# A minibinder on the strands and loops of a luciferase domain-containing protein

The surface covered by the binder lay across several histidine-rich strands of a luciferase domain-containing protein and the loops beside them. One loop displayed valine, phenylalanine and proline side chains, and arginines stood around the rim. No experiments were done, so all the structures and changes in binding described here were computed.

The target sequence: MEQPTASQQITDEVTSWPGVTAGPGERGEFAFKVGRREIGHLHGDHVLHTGFPKAVWGELYDQGRIDYHPVFPDRPGPASRRIENEADVRDVIELLRLNYDRVSPITGSPEEATA

The starting sequence of the 72-residue minibinder: SEAIRLAFKKQFLKDAERANRAGFTYQETADLLQDGVNLLPEEDYTPEEVREYKAAAREVIAIQKELARRAQ

Here is the predicted structure of the unmutated complex.
Amino acid sequence: MEQPTASQQITDEVTSWPGVTAGPGERGEFAFKVGRREIGHLHGDHVLHTGFPKAVWGELYDQGRIDYHPVFPDRPGPASRRIENEADVRDVIELLRLNYDRVSPITGSPEEATA
Amino acid sequence: SEAIRLAFKKQFLKDAERANRAGFTYQETADLLQDGVNLLPEEDYTPEEVREYKAAAREVIAIQKELARRAQ
Repeated sequence: MEQPTASQQITDEVTSWPGVTAGPGERGEFAFKVGRREIGHLHGDHVLHTGFPKAVWGELYDQGRIDYHPVFPDRPGPASRRIENEADVRDVIELLRLNYDRVSPITGSPEEATA
Repeated sequence: SEAIRLAFKKQFLKDAERANRAGFTYQETADLLQDGVNLLPEEDYTPEEVREYKAAAREVIAIQKELARRAQ
């Protein structure tokens, strides 16, 4: 059976974005970066860790799209998202896109204006 | 300022202790504290806050790594 894993699906899409590099880190994570800026990383097929400015974090948390990071369970900023199904995979890609658009010099999107 | 760093350091020390009590190893805790540095949305902070946040995290990460070494 040649089903792509969650991490393969996410990586295939995210590395198609201009300027993204991806690779394993020292801690067992698989990180996505734009230049020196990390936009998020995966632990296997089951969780995304990422970060958002406080206002964006709050909106995403209220929408049920992220949770607190396990080491920072009382602070907005660091974020986690569990990956349990295809809808989660799609939303992880969207979450990474938000950070890509925020840090990428080639975006002309409204997110750049609302920092 | 040193006051900002101390405040961040106190927060990170609490975070580390809580993680250890929750069952994270010292090395796991050090690794996850590094996420705070790597994923910090720097645009939301003053340059001083970024510097002090990173400095505070490094100090607490070093403590966790030393504890990991001693626990071997």

The binder faced this surface with helix 1, helix 2 and the loop after helix 2. Each design made one or two swaps in the parent sequence, meaning the best one found up to that point, and was compared with it.

## Helix 1, helix 2 and the adjoining loop

D31E+E43L was predicted to impair binding severely. In the parent sequence, binder Asp31 in helix 2 lay against target Arg27 and shared a backbone hydrogen bond with it, while binder Glu43 in the loop formed a salt bridge with target Arg102. Glutamate lengthened the first side chain, and leucine removed the charge of the second. The variant could not be placed reliably on the target, and either swap might have been responsible.

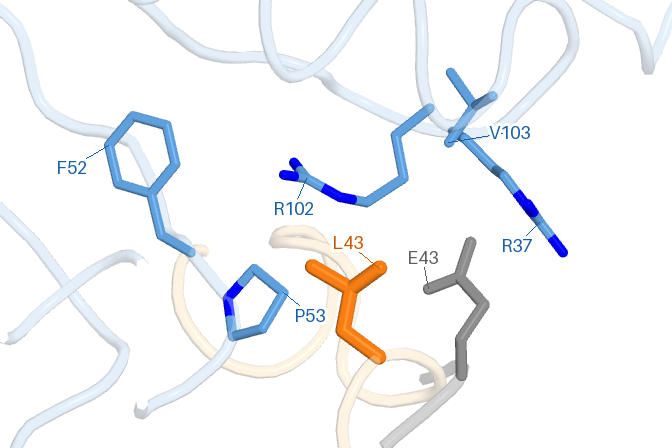
E43L near target Pro53, Arg102 and Val103, with the old side chain in gray, the new one in orange and target residues in blue. Dashes in these pictures mark polar contacts in a single prediction; the discussion ignores those that don't recur across predictions.

With F12Q, the binder was expected to hold the target far more loosely. Binder Phe12 in helix 1 had rested against target Phe72, and with glutamine there, no dependable complex emerged. A polar amide was probably a poor substitute for a broad, nonpolar ring at this spot.

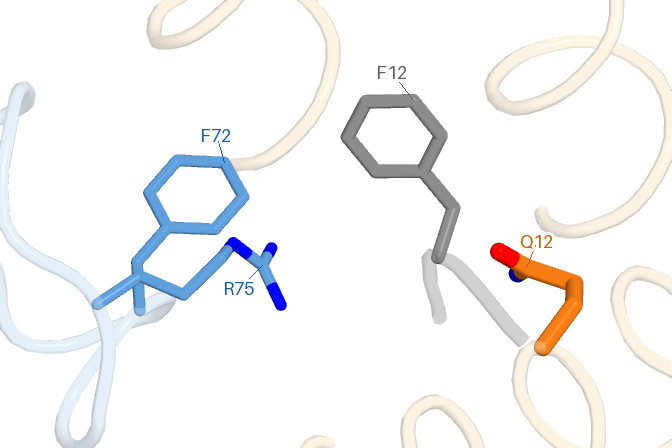
F12Q laid onto the parent's pose, beside target Phe72 and Arg75.

D15N+D35P amounted to a large predicted loss for binding. Binder Asp15 in helix 1 had touched target Phe72 and formed a salt bridge with Arg75. Binder Asp35 in helix 2 had paired with target Arg27 and hydrogen-bonded to His41, His49 and His69. The swaps removed both charges and put a proline, which lacks a backbone NH, into a helix. The binding mode became uncertain, and the two effects could not be separated.

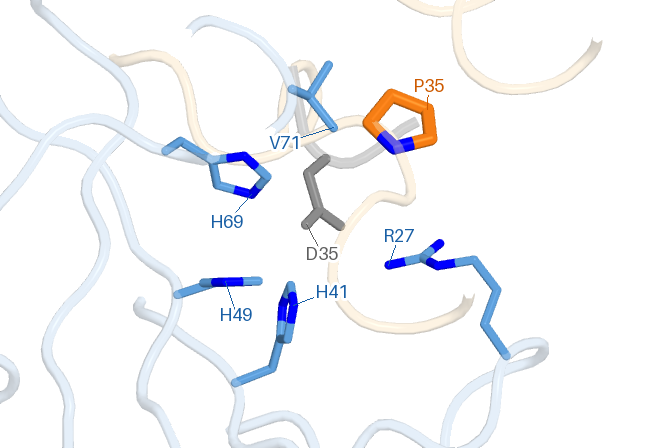
D35P among target Arg27, His41, His49 and His69.

## The target loop from His69 to Arg75

Variant R18Q behaved in the model as a weaker binder. Binder Arg18 in helix 1 had lain along target Pro73 and formed a salt bridge with Asp74, whereas glutamine only grazed Pro73. Binder Asp15 was no longer close to the like charge of target Asp74, but that relief apparently did not repay the loss of a long, positive side chain.

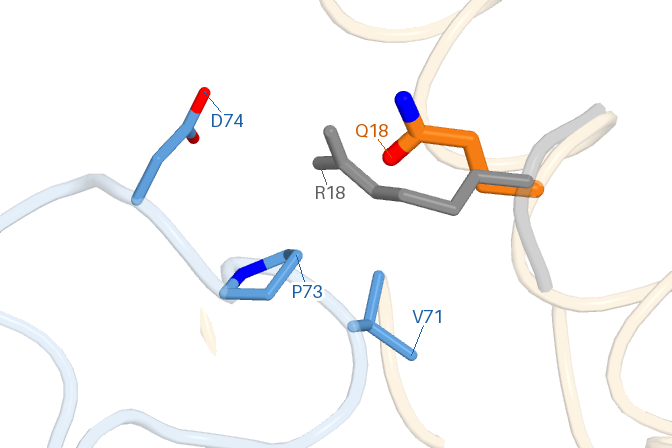
R18Q beside target Pro73 and Asp74.

L32P was computed to perform about like the parent sequence. Binder Leu32 in helix 2 had sat against target His69 and Val71, and proline kept those contacts and added Phe72. In exchange, binder Phe12 lost target Phe72, binder Leu33 lost Val71, and binder Asp35 lost its hydrogen bond to His69. Gains and losses may have cancelled, and the swap was not kept.

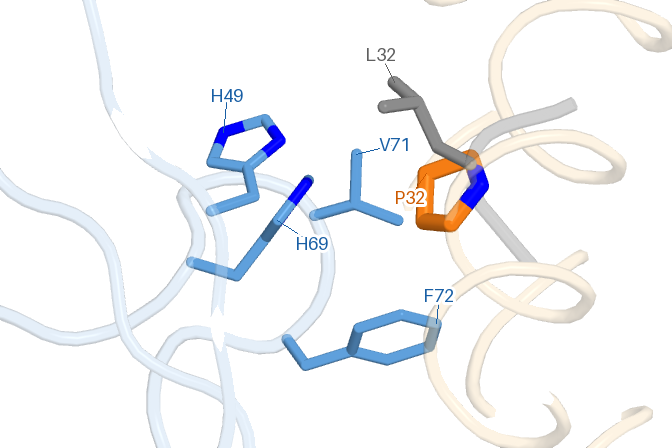
L32P facing target His69, Val71 and Phe72.

For F12R, the predicted outlook for binding was strongly negative. Arginine replaced the binder ring that had met target Phe72, and the model found no convincing placement. The new positive charge could have been unwelcome near target Arg75, but neutral glutamine had fared similarly, so the loss of the hydrophobic ring was the simpler explanation.

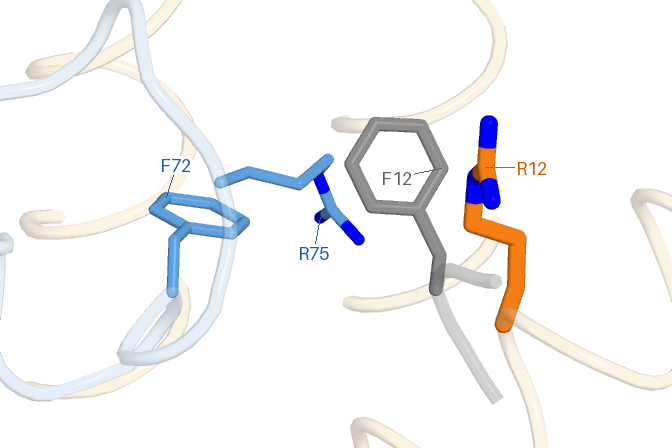
F12R laid onto the parent's pose, near target Phe72 and Arg75.

## The binder's loop and its acidic side chains

D44W sharply reduced predicted binding. Binder Asp44 in the loop had nestled against target Pro53 and hydrogen-bonded to the backbone of Lys54. Tryptophan is much bulkier and cannot accept a hydrogen bond as a carboxylate does, which may explain why the complex was no longer well defined.

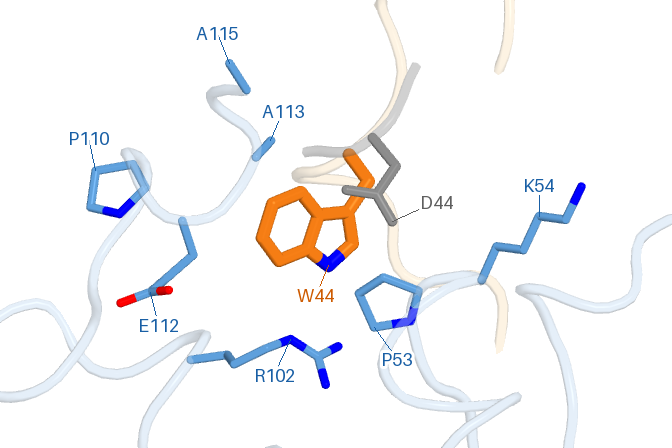
D44W near target Pro53, Lys54 and Arg102.

With L39V+E43Y, the binder was expected to hold the target much as before. Binder Leu39 in helix 2 had contacted target Glu38, His49 and Thr50, and the shorter valine traded His49 for Gly51. Binder Tyr43 gave up the salt bridge to target Arg102 but lay against that residue, Pro53 and Val103. Elsewhere, binder Asp35 gained a hydrogen bond to target His43 and binder Glu42 reached Arg37, while binder Arg18 came near the like-charged Arg75. The Arg102 salt bridge thus seemed replaceable in this combination, but the parent sequence stayed.

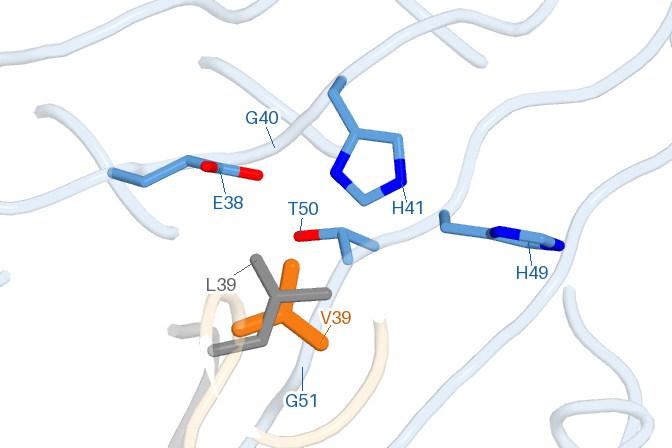
L39V over target Glu38, His49, Thr50 and Gly51.

D15I came out as a major loss for predicted binding. Isoleucine might have suited target Phe72, and it removed a negative charge near target Asp74, but it could not continue the salt bridge from binder position 15 to Arg75. No trustworthy arrangement was found. The ion pair probably mattered more than the nearby repulsion, although a branched side chain could also have fitted the helix poorly.

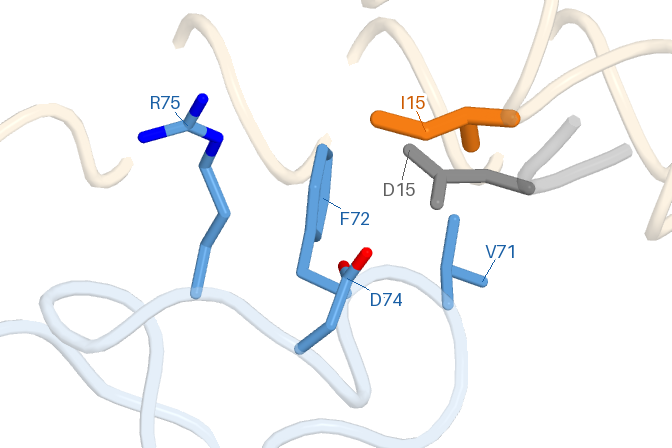
D15I beside target Phe72, Asp74 and Arg75.

Variant D35N was modelled as a badly compromised binder. Asparagine is nearly the size of aspartate and still forms hydrogen bonds, yet the binder no longer settled into a clear position. This conservative swap suggested that binder position 35 needed the carboxylate itself, both to pair with target Arg27 and to accept hydrogen bonds from the histidines.

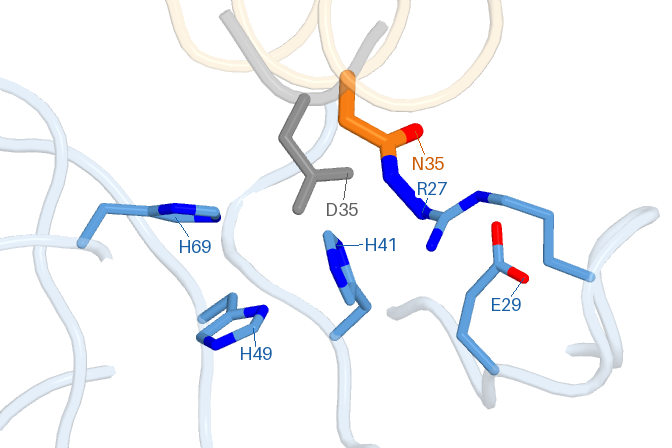
D35N among target Arg27, His41, His49 and His69.

## Helix 2 along the strands, and helix 1 beside it

N38D+L39H was predicted to outperform the parent sequence by a wide margin. Binder Asn38 had only brushed target Arg27 and Glu38, whereas aspartate formed a salt bridge with Arg27, despite sitting near the negative Glu38. Binder His39 kept the leucine's contacts, extended them to target Gly40 and His41, and hydrogen-bonded to Glu38.

Further away, binder Ala19 gained contact with target Val71 as Leu33 lost it, binder Asp35 lost its hydrogen bond to His41, and binder Arg18 came near target Arg75. Both new side chains offered plausible benefits, which this design alone could not apportion. It became the parent sequence.

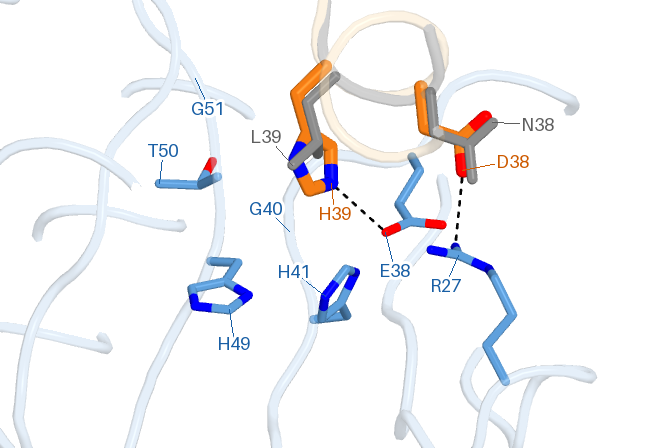
N38D+L39H near target Arg27, Glu38, Gly40, His41, His49 and Thr50.

For Q11E+T29V, the computed outlook was strongly negative. Binder Gln11 in helix 1 had leaned on target Arg75, and binder Thr29 in helix 2 had no lasting contact with the target. Glutamate beside an arginine looked reasonable on paper, yet the variant's placement was unreliable. The contacts did not explain this result.

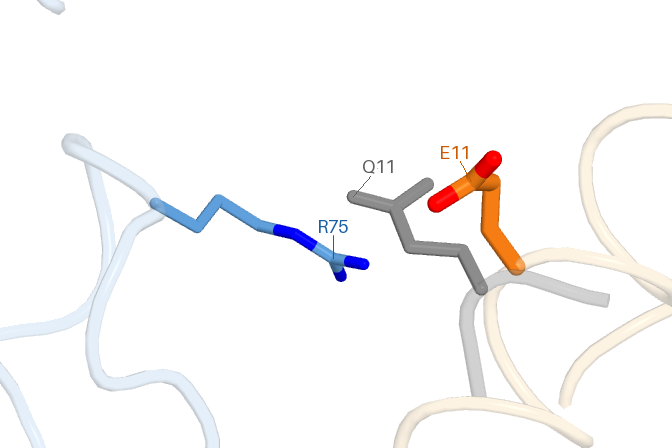
Q11E beside target Arg75.

D15L+R18I greatly weakened predicted binding. The swaps put hydrophobic side chains in place of the salt bridges from binder Asp15 to target Arg75 and from binder Arg18 to target Asp74, and no credible complex remained. This agreed with the single swaps at both positions and suggested that this end of the target loop called for complementary charges.

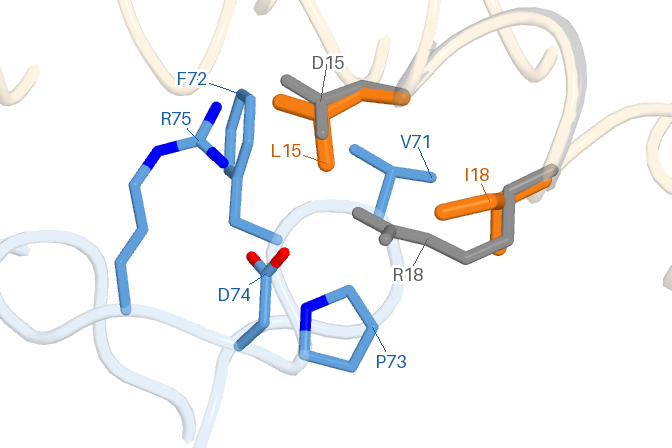
D15L+R18I laid onto the parent's pose, along target Phe72, Pro73, Asp74 and Arg75.

With D31E+L32F, the binder was expected to grip the target far more loosely. Both swaps enlarged helix 2 side chains, where binder Asp31 had met target Arg27 and binder Leu32 had met His69 and Val71. Crowding might explain why the binding mode was left unresolved. D31E had now appeared in two poorly faring designs, but never alone, so its role remained uncertain.

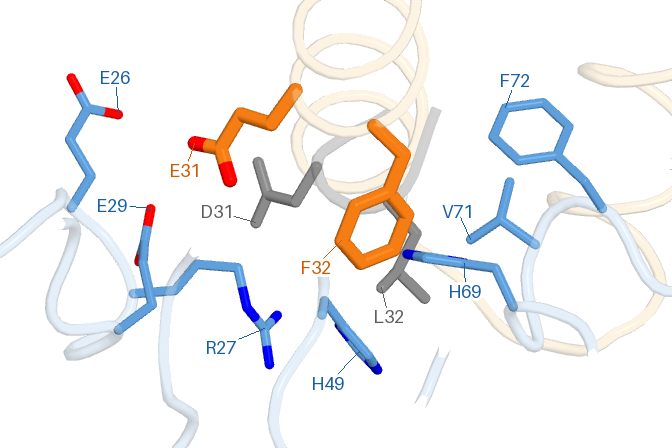
D31E+L32F near target Arg27, His69, Val71 and Phe72.

H39L made no real difference to predicted binding. Restoring leucine to the binder removed the hydrogen bond to target Glu38 and the contacts with Gly40 and His41, while binder Asp44 gained contact with target Lys54. This variant differed from the starting sequence only by N38D, so the earlier large gain could be traced mainly to binder Asp38, probably through its salt bridge with target Arg27. The parent sequence kept His39.

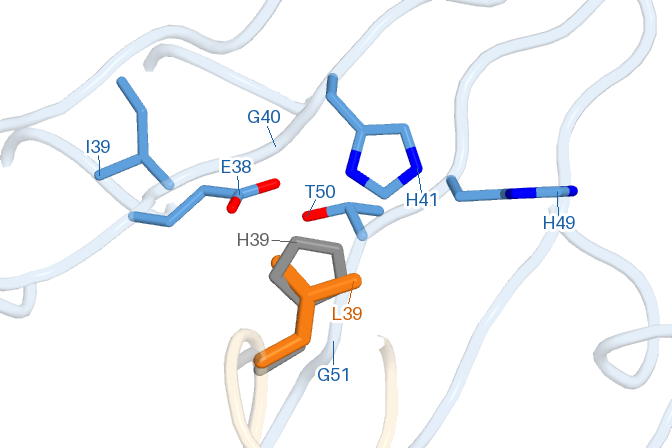
H39L over target Glu38, Gly40, His41, His49 and Thr50.

## The histidine patch, the rim and helix 3

Variant D35I+E43D behaved in the model as a far poorer binder, with no well-supported position on the target. Isoleucine could supply neither binder Asp35's salt bridge to target Arg27 nor its hydrogen bonds to His49 and His69. Aspartate at binder position 43 kept the charge facing target Arg102 but shortened its reach. Given the D35N result, position 35 was the likelier cause, though this pair could not establish that.

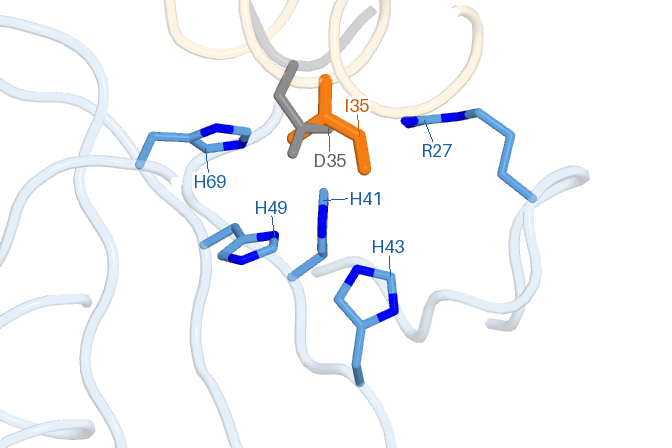
D35I laid onto the parent's pose, among target Arg27, His41, His49 and His69.

A57L was computed to outperform the parent sequence. Binder Ala57 in helix 3 had made no consistent contact with the target, and leucine just reached target Phe72. Binder Leu33 also regained its contact with target Val71. With so light a direct touch, the larger side chain may have helped by supporting the binder's hydrophobic face against this loop. The swap was kept.

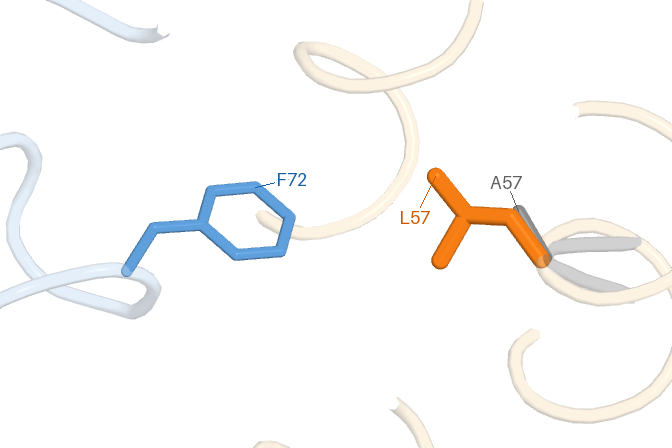
A57L near target Phe72.

## What this surface asked of a binder

The best design overall carried N38D+L39H+A57L. It had a confidently modelled interface and was predicted to bind far better than the starting design.

Its sequence: SEAIRLAFKKQFLKDAERANRAGFTYQETADLLQDGVDHLPEEDYTPEEVREYKAALREVIAIQKELARRAQ

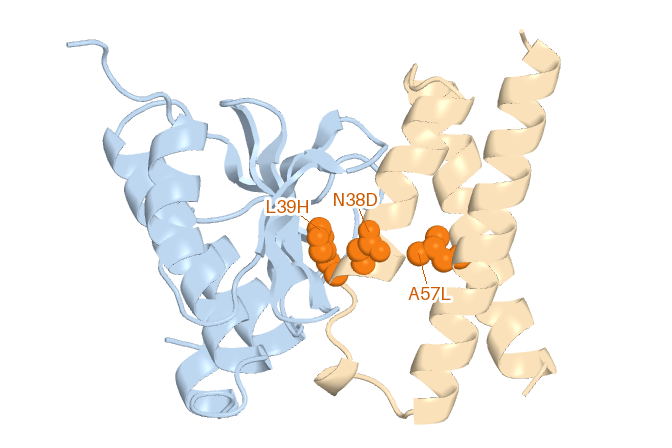
The final complex, with the target in pale blue, the binder in pale orange and the side chains that differ from the start as orange spheres.

The predictions favored carboxylates at binder positions 35 and 38, both paired with target Arg27, with Asp35 also hydrogen-bonding to His49 and His69. Along the target's Val71 to Arg75 loop, they favored matching each part in kind. Binder Phe12, Leu32 and Leu33 covered the hydrophobic Val71 and Phe72, with Leu57 at their edge, while binder Asp15 and Arg18 met the opposite charges of Arg75 and Asp74. At the other end of the site, binder Asp44 was preferred to tryptophan against target Pro53 and the Lys54 backbone.

There was more latitude at binder position 39, where leucine and histidine served about equally, and where valine was tolerated together with tyrosine at 43. The predictions argued against polar or charged replacements for Phe12, against bulk at 44, and against removing the charge at 15, 18 or 35, even with a substitute as close as asparagine was to Asp35.